Engineer: The target is a helix-turn-helix transcriptional regulator from Actinomycetes.

Target sequence: MCLIRHMEDGSRDSVPEVGVSEVGGSPAGDPPTGVEWARHFELLADPTRLHLLSHMHLHPDSPVADLARAAGVTRTAASQALRVLREEGWVEARREGRTMRYRLIDDVAHRVLHFMGHRHT

Starting minibinder: MTPKERKRRRDLEDFLFLKNFAGRLKAEIEEKERREGRSRRGRREIKNIKPLHRMVLRHIAIRTREYMAQ

Backbone model:
């Protein structure tokens, strides 16, 4: 076991486990205190949505064809999942010419995906 | 702040955020098991959420190991 380098802000193990009772604080940024965590978990737990979100995290403004291919689903299934994410405010669509492109805008989802997405710099 | 210090600060913030996220997810799973574990919908939601929790914990462990190896 190597000697652990201390981090400043408190050790991660000392974060109140359960007591993530939120503080708001921030940059705490959670969206407003009282964030609908259960909804975030439900949306992220779906494999299709998770793959779509992961692709948008790495490639902002992707068209639906690329998203469907990356998630391994039909365009119809991808479009249905994107509609849910857009209705929840997690994703926005932008028209570019004849193509609709999608990007992730939810901060919580973005931060979770960034950490899990194998950053490359 | 140097580029290296900036990256280390971001990495720490991301790590703490993910640990907080995992704690909230664990609490949600436990609460759903108490309140909704007998309903068909509740069991399905719990079944869908548990793999996410495991994935998040796995990534936390990976990043902890990487951080300690620096």
């Amino acid at each position: 076991m190597c000697l652990i380098r201390h981090m400043e802000d408190g050790s991660r193990d000392s974060v109140p486990e359960v007591g993530v009772s939120e503080v708001g604080g921030s940059p705490a940024g959670d969206p407003p205190t009282g964030v609908e965590w259960a909804r975030h978990f439900e949306l992220l737990a779906d494999p299709t949505r998770l793959h779509l979100l992961s692709h948008m995290h790495l490639h902002p403004d992707s068209p639906v064809a690329d998203l469907a291919r990356a998630a391994g689903v039909t365009r119809t299934a991808a479009s249905q999942a994107l509609r849910v994410l857009r209705e929840e405010g997690w994703v926005e669509a932008r028209r570019e010419g004849r193509t609709m492109r999608y990007r992730l805008i939810d901060d919580v989802a973005h931060r979770v995906l960034h950490f899990m997405g194998h950053r490359h710099t | 702040m140097t580029p290296k210090e900036r990256k280390r600060r971001r990495d720490l913030e991301d790590f703490l955020f993910l640990k907080n996220f995992a704690g909230r997810l664990k609490a949600e799973i436990e609460e759903k098991e108490r309140r909704e574990g007998r309903s068909r919908r509740g069991r399905r939601e719990i079944k869908n959420i548990k793999p996410l929790h495991r994935m998040v914990l796995r990534h936390i462990a990976i990043r902890t190991r990487e951080y300690m190896a620096q």

Analyst: All structures and binding effects here are computed estimates that only experiments could confirm.

Engineer: Binder E28, in helix 1, lies against target A38 and F41. Is E28H a downgrade from the start?

Analyst: No, a large predicted upgrade, and it becomes the reference. Histidine touches the same pair, while the binder shifts and its M55 leaves target L50. Removing a negative charge near target E42 may be what helps.

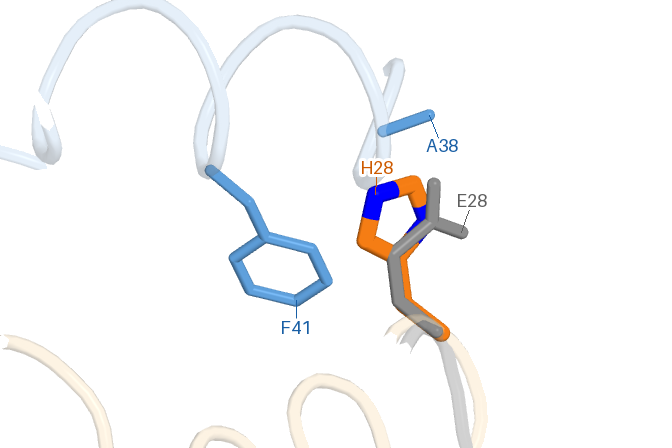
E28H by target A38 and F41, with the old side chain gray, the new one orange and the target blue. In every panel, a dashed line is a polar contact in that particular model; the text follows the consensus of the predictions, so the two can differ.

Engineer: Binder R63, in helix 2, rests on target F115. What affinity change is expected for R63K?

Analyst: None to speak of, so R63 stays. Lysine, also long and positive, keeps that contact.

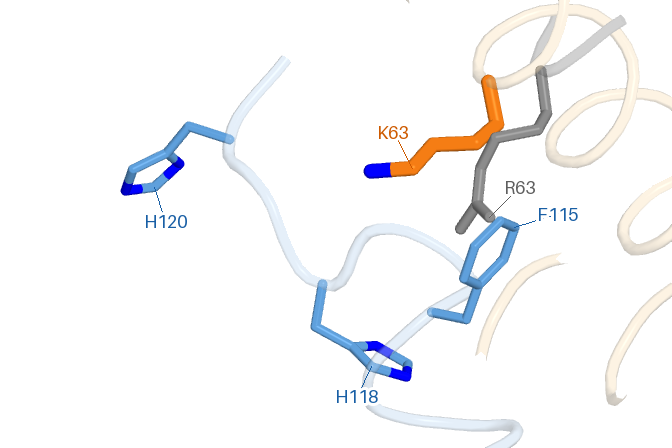
R63K by target F115, H118 and H120.

Engineer: Binder H59 touches target F115 and M116 and hydrogen-bonds to the latter's backbone. Is H59F/R63T, which also replaces the arginine on F115, likely to hurt?

Analyst: Yes, it is predicted to hurt, and neither is kept. Both positions retain their packing, but phenylalanine cannot make the hydrogen bond. That may be the cost, though threonine could contribute.

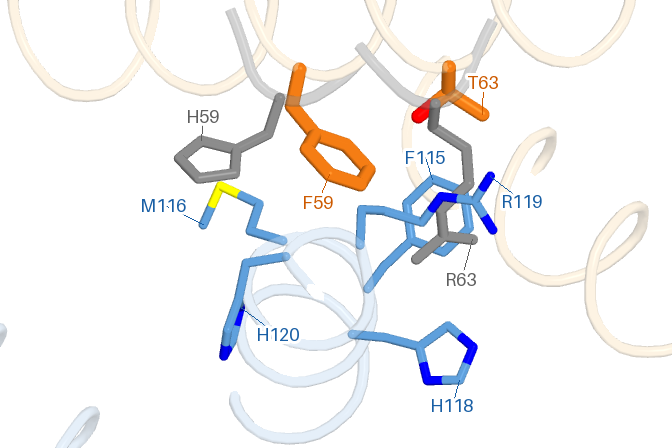
H59F/R63T by target F115, M116 and H118.

Engineer: Binder R24, in helix 1, lies along target W37 and F41. Weaker or stronger with R24H?

Analyst: Weaker in the prediction, so R24 stays. Histidine keeps both neighbors in a shifted pose and even hydrogen-bonds to W37, so the contacts don't explain the loss.

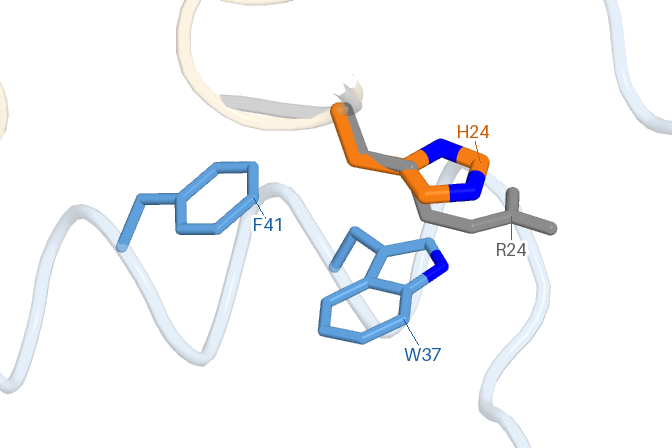
R24H by target W37 and F41.

Engineer: Binder F17, in helix 1, meets target V108, R111 and V112, while binder R63 meets target F115. True or false: F17E/R63M binds less tightly than the reference.

Analyst: True, much less tightly by prediction, and it is dropped. No reliable bound arrangement emerges. A charge against those valines is plausibly costly, but the replacements aren't separated.

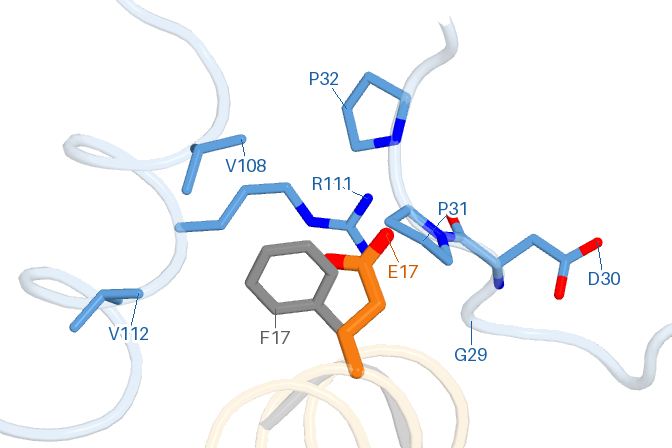
F17E laid onto the earlier pose, by target V108, R111 and V112.

Engineer: Binder L25, in helix 1, sits on target F41. Is L25R a downgrade?

Analyst: Yes, a large predicted downgrade, so L25 stays. The mutant can't be placed on the target with confidence. Arginine probably brings charge into a spot that needs a nonpolar surface.

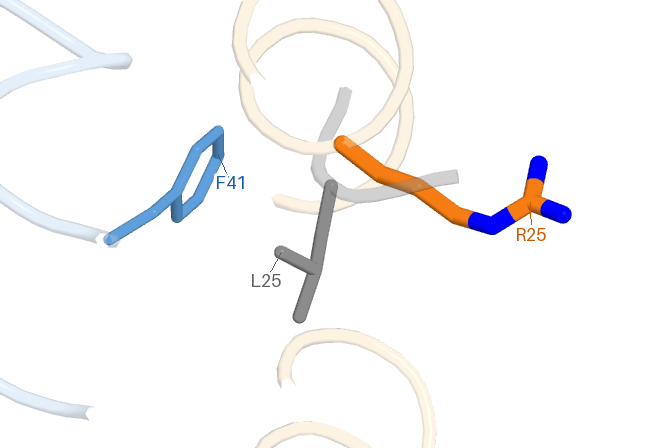
L25R laid onto the earlier pose, by target F41.

Engineer: Binder L18, in helix 1, touches target F115. What is the expected affinity change for L18M?

Analyst: A large computed increase, making this the reference. Methionine reaches target V112 as well as F115, and the shifted pose brings binder I60 onto F115. Its flexible, unbranched chain may let both helices settle there.

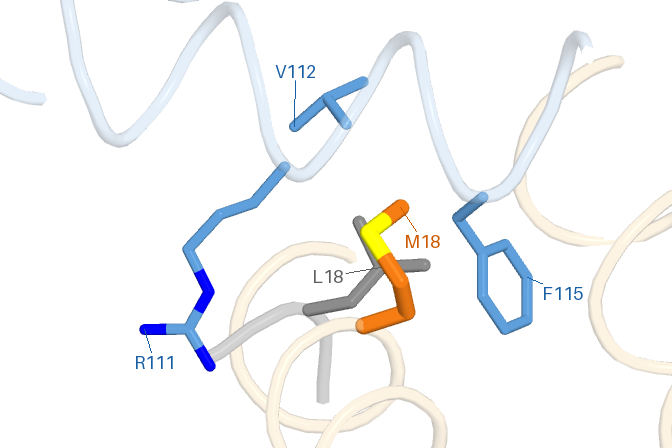
L18M by target R111, V112 and F115.

Engineer: Is H59Y likely to hurt, given that histidine's contacts with target F115 and M116 and its backbone hydrogen bond?

Analyst: No, predicted binding stays about the same, and H59 remains. Tyrosine keeps the packing and the bond to M116, suggesting that another ring with a hydrogen-bonding group can serve.

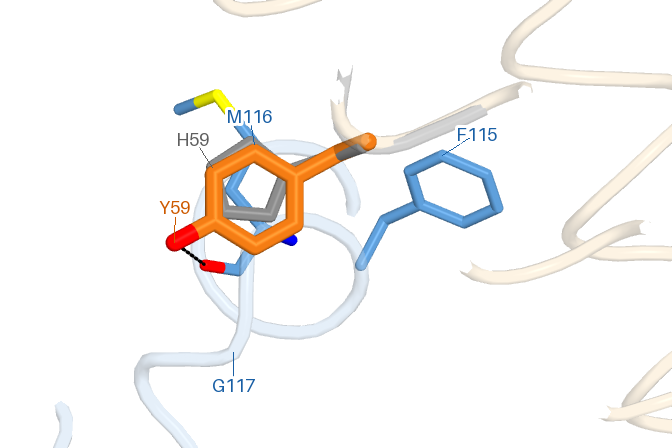
H59Y by target F115, M116 and G117.

Engineer: Binder T2 is in a loop with no lasting target contact. Weaker or stronger with T2S?

Analyst: Neither, as modelled, so T2 stays. Serine likewise finds no stable partner.

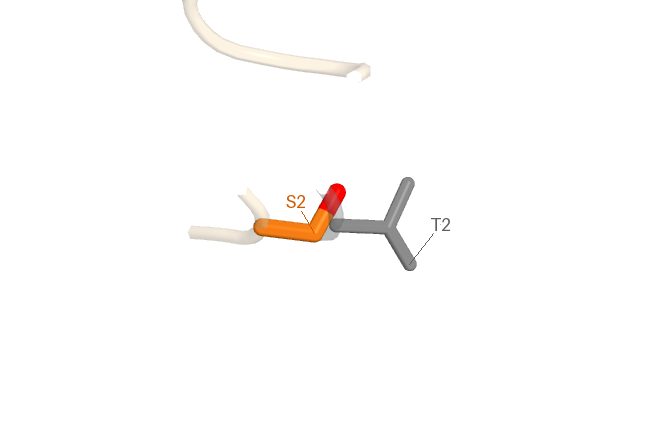
T2S, with no target residue close enough to draw.

Engineer: Binder F21, in helix 1, nestles among target W37, F41, L44, V108 and V112. True or false: F21M binds less tightly.

Analyst: True, predicted binding weakens, so F21 stays. Methionine holds W37, F41 and V112 but loses L44 and V108. The broad ring probably fills this hydrophobic hollow better than a slender chain.

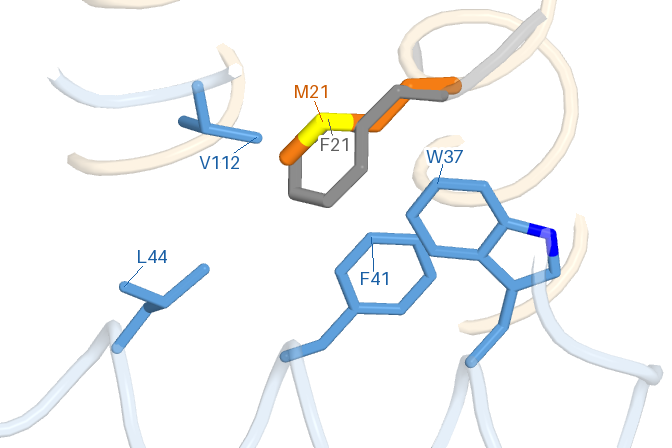
F21M by target W37, F41, L44 and V112.

Engineer: Back to binder L25 on target F41. Should L25W count as a downgrade?

Analyst: Yes, a severe one in the prediction, and it is discarded. Tryptophan still touches F41, but the binder moves and its F21 loses target L44. The double ring may be too bulky here.

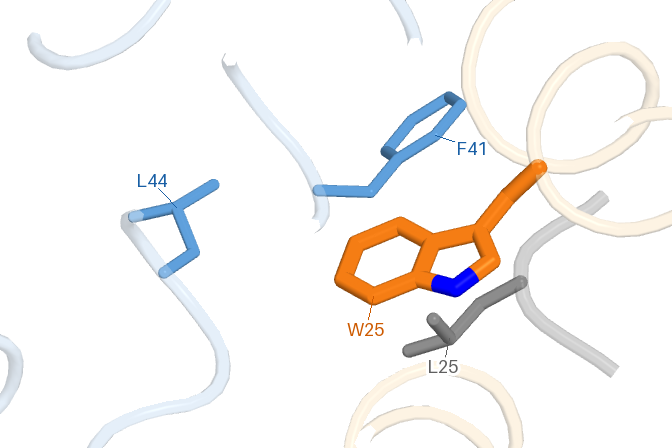
L25W by target F41 and L44.

Engineer: Binder H28 contacts target A38 and F41. What affinity change is expected for H28Y?

Analyst: Essentially none, so H28 stays. Tyrosine keeps both, adds target V18 and E42, and hydrogen-bonds to E42. Extra contacts need not improve predicted binding; perhaps either uncharged ring suffices.

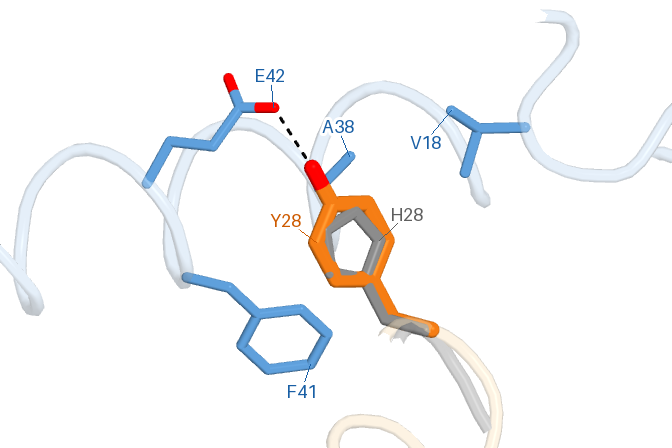
H28Y by target V18, A38, F41 and E42.

Engineer: Binder F15, in helix 1, only grazes target F115, and binder I49, in helix 2, hardly reaches target A45. Is F15I/I49L likely to hurt?

Analyst: No, it is predicted to help, and becomes the reference. I15 settles on F115, and L49 on target F41, E42 and A45. Binder D14 and N48 gain contact with F115 and A45 respectively, and binder H28 hydrogen-bonds to E42. Both ends of the interface seem better seated, though neither replacement can be credited alone.

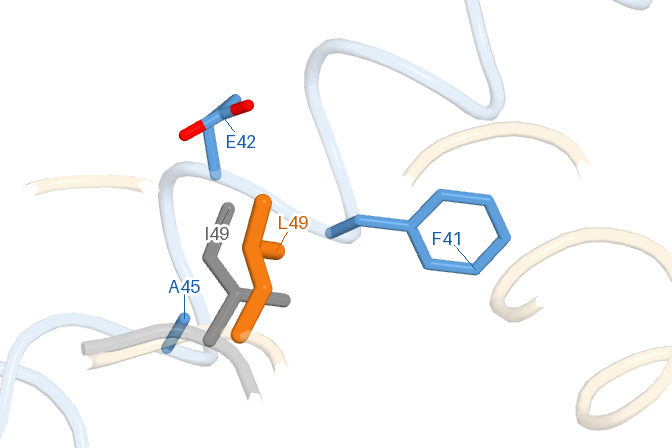
I49L by target F41, E42 and A45.

Engineer: Binder D14, in helix 1, forms a salt bridge with target R111 and touches F115. Binder L52, in helix 2, covers target L44 and A45. Weaker or stronger with D14L/L52I?

Analyst: Far weaker, as computed, so both are dropped. L14 keeps F115 without the salt bridge, and I52 only brushes L44. Binder I15 also loses target F115, and binder L49 loses target E42. The missing charge, isoleucine's earlier branching or both could be responsible.

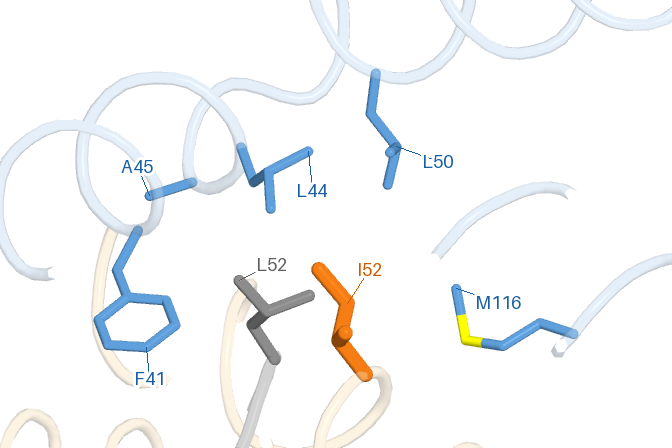
L52I by target F41, L44 and A45.

Engineer: Binder N48, in helix 2, touches target A45 and P47. Binder R63 now hydrogen-bonds to target F115's backbone besides resting on it. True or false: N48E/R63E binds less tightly.

Analyst: False; predicted binding is roughly equal, and the reference stands. Both glutamates keep the packing, although E48 sits near negative target D46 and the hydrogen bond disappears. That bond may matter little.

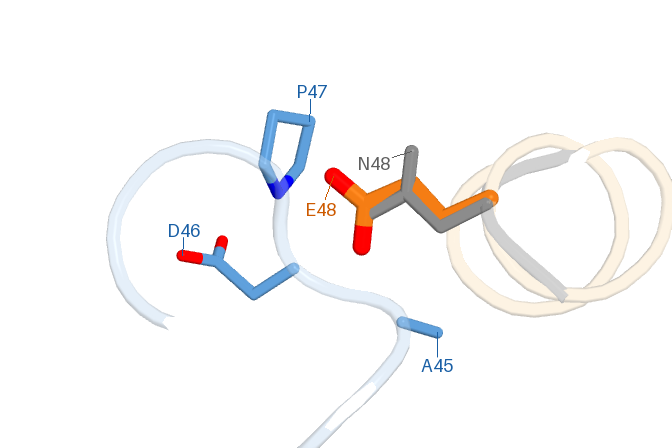
N48E by target A45, D46 and P47.

Engineer: Binder L25 meets target F41, while binder P51, in helix 2, has no consistent contact. Is L25F/P51R a downgrade?

Analyst: No, a predicted lateral move, and not adopted. F25 stays on F41, and R51 skims target P47. Binder H28 and K32 gain packing against target E42, and binder M55 against target M7, while binder F21 loses target L44. These changes may cancel.

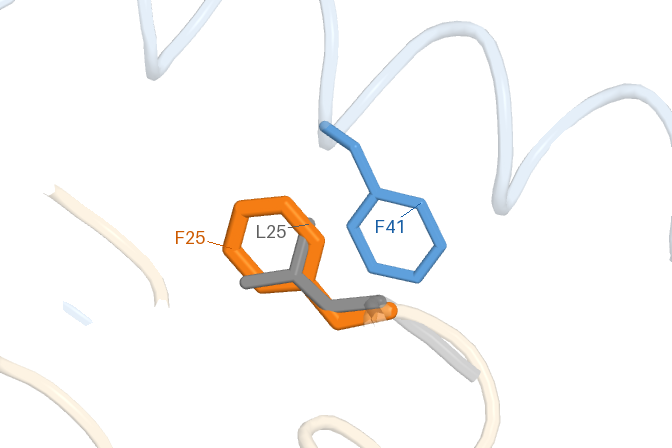
L25F by target F41.

Engineer: Binder F17 now lies against target W37 and R111, and binder N48 against target A45 and P47. What is the expected affinity change for F17V/N48Y?

Analyst: A large computed decrease, so neither is kept. Y48 retains its neighbors, but V17 loses W37, and binder I15 leaves target F115. Both mutants lacking F17 fare badly, which suggests the ring matters, although neither isolates it.

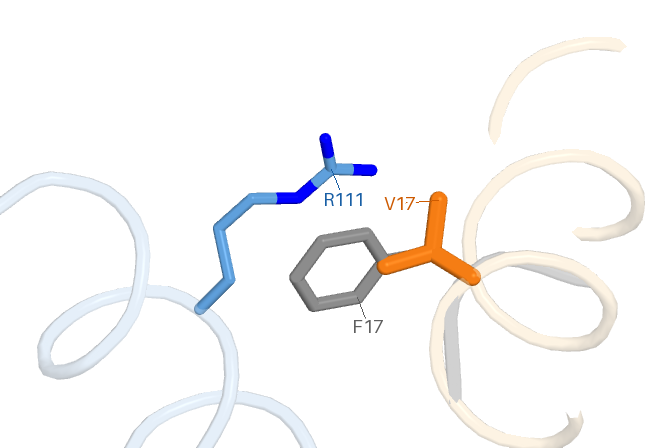
F17V by target R111.

Engineer: Is L25Y, again replacing the leucine on target F41, likely to hurt?

Analyst: No, modelled binding is about unchanged, and L25 stays. Tyrosine keeps F41. Binder F21 and H28 gain packing on target V108 and E42 respectively, and binder E45 moves away from E42's like charge. However, binder N48 loses target A45, and binder L49 loses target F41. A single ring seems to fit where tryptophan doesn't.

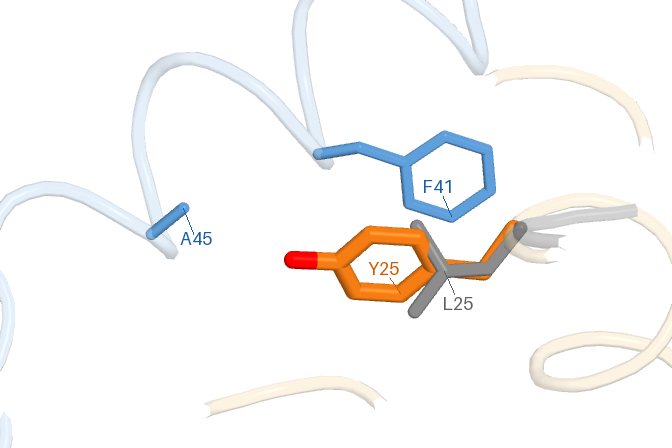
L25Y by target F41 and A45.

Engineer: Binder R24 still lies along target W37 and F41. True or false: R24V binds less tightly.

Analyst: False; predicted binding is about equal, so R24 stays. Valine keeps both and adds target G34, while binder F21 loses target L44. The charge appears dispensable, leaving histidine's poorer showing unexplained.

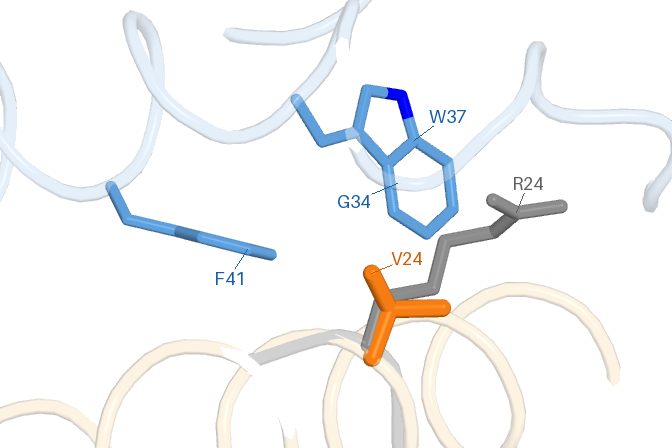
R24V by target G34, W37 and F41.

Engineer: Which design is best overall?

Analyst: The one carrying F15I/L18M/E28H/I49L, which has a confidently modelled interface and is predicted to bind far better than the start.

Final sequence: MTPKERKRRRDLEDILFMKNFAGRLKAHIEEKERREGRSRRGRREIKNLKPLHRMVLRHIAIRTREYMAQ

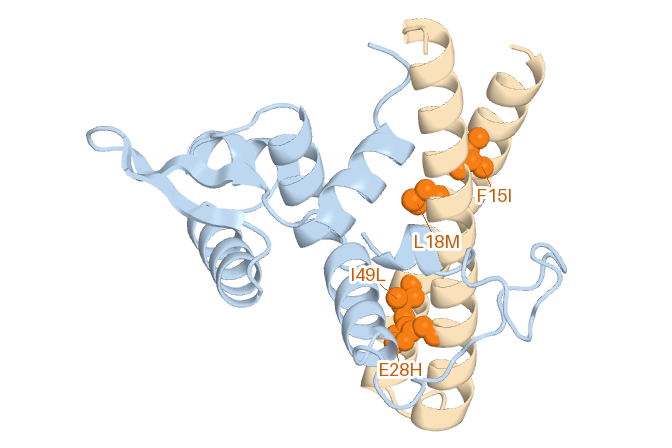
The final complex, with the target pale blue, the binder pale orange and the side chains of F15I/L18M/E28H/I49L as orange spheres.

Engineer: What does this target want from a binder?

Analyst: The predictions favor two helices covering the hydrophobic surface from target W37, F41 and L44 to V112, F115 and M116. On the binder, that means phenylalanine at 21 and probably 17, flexible methionine at 18, histidine or tyrosine at 28, and leucine or a single aromatic ring at 25. Position 59 seems to suit a ring that can hydrogen-bond to the target backbone. Binder I15 with L49, and D14 with L52, are favored as pairs, while 63 appears tolerant and 24 accepts arginine or valine.

The predictions disfavor arginine or tryptophan at binder position 25, glutamate at 28, histidine at 24 and methionine at 21, and they suggest caution about removing the ring at 17.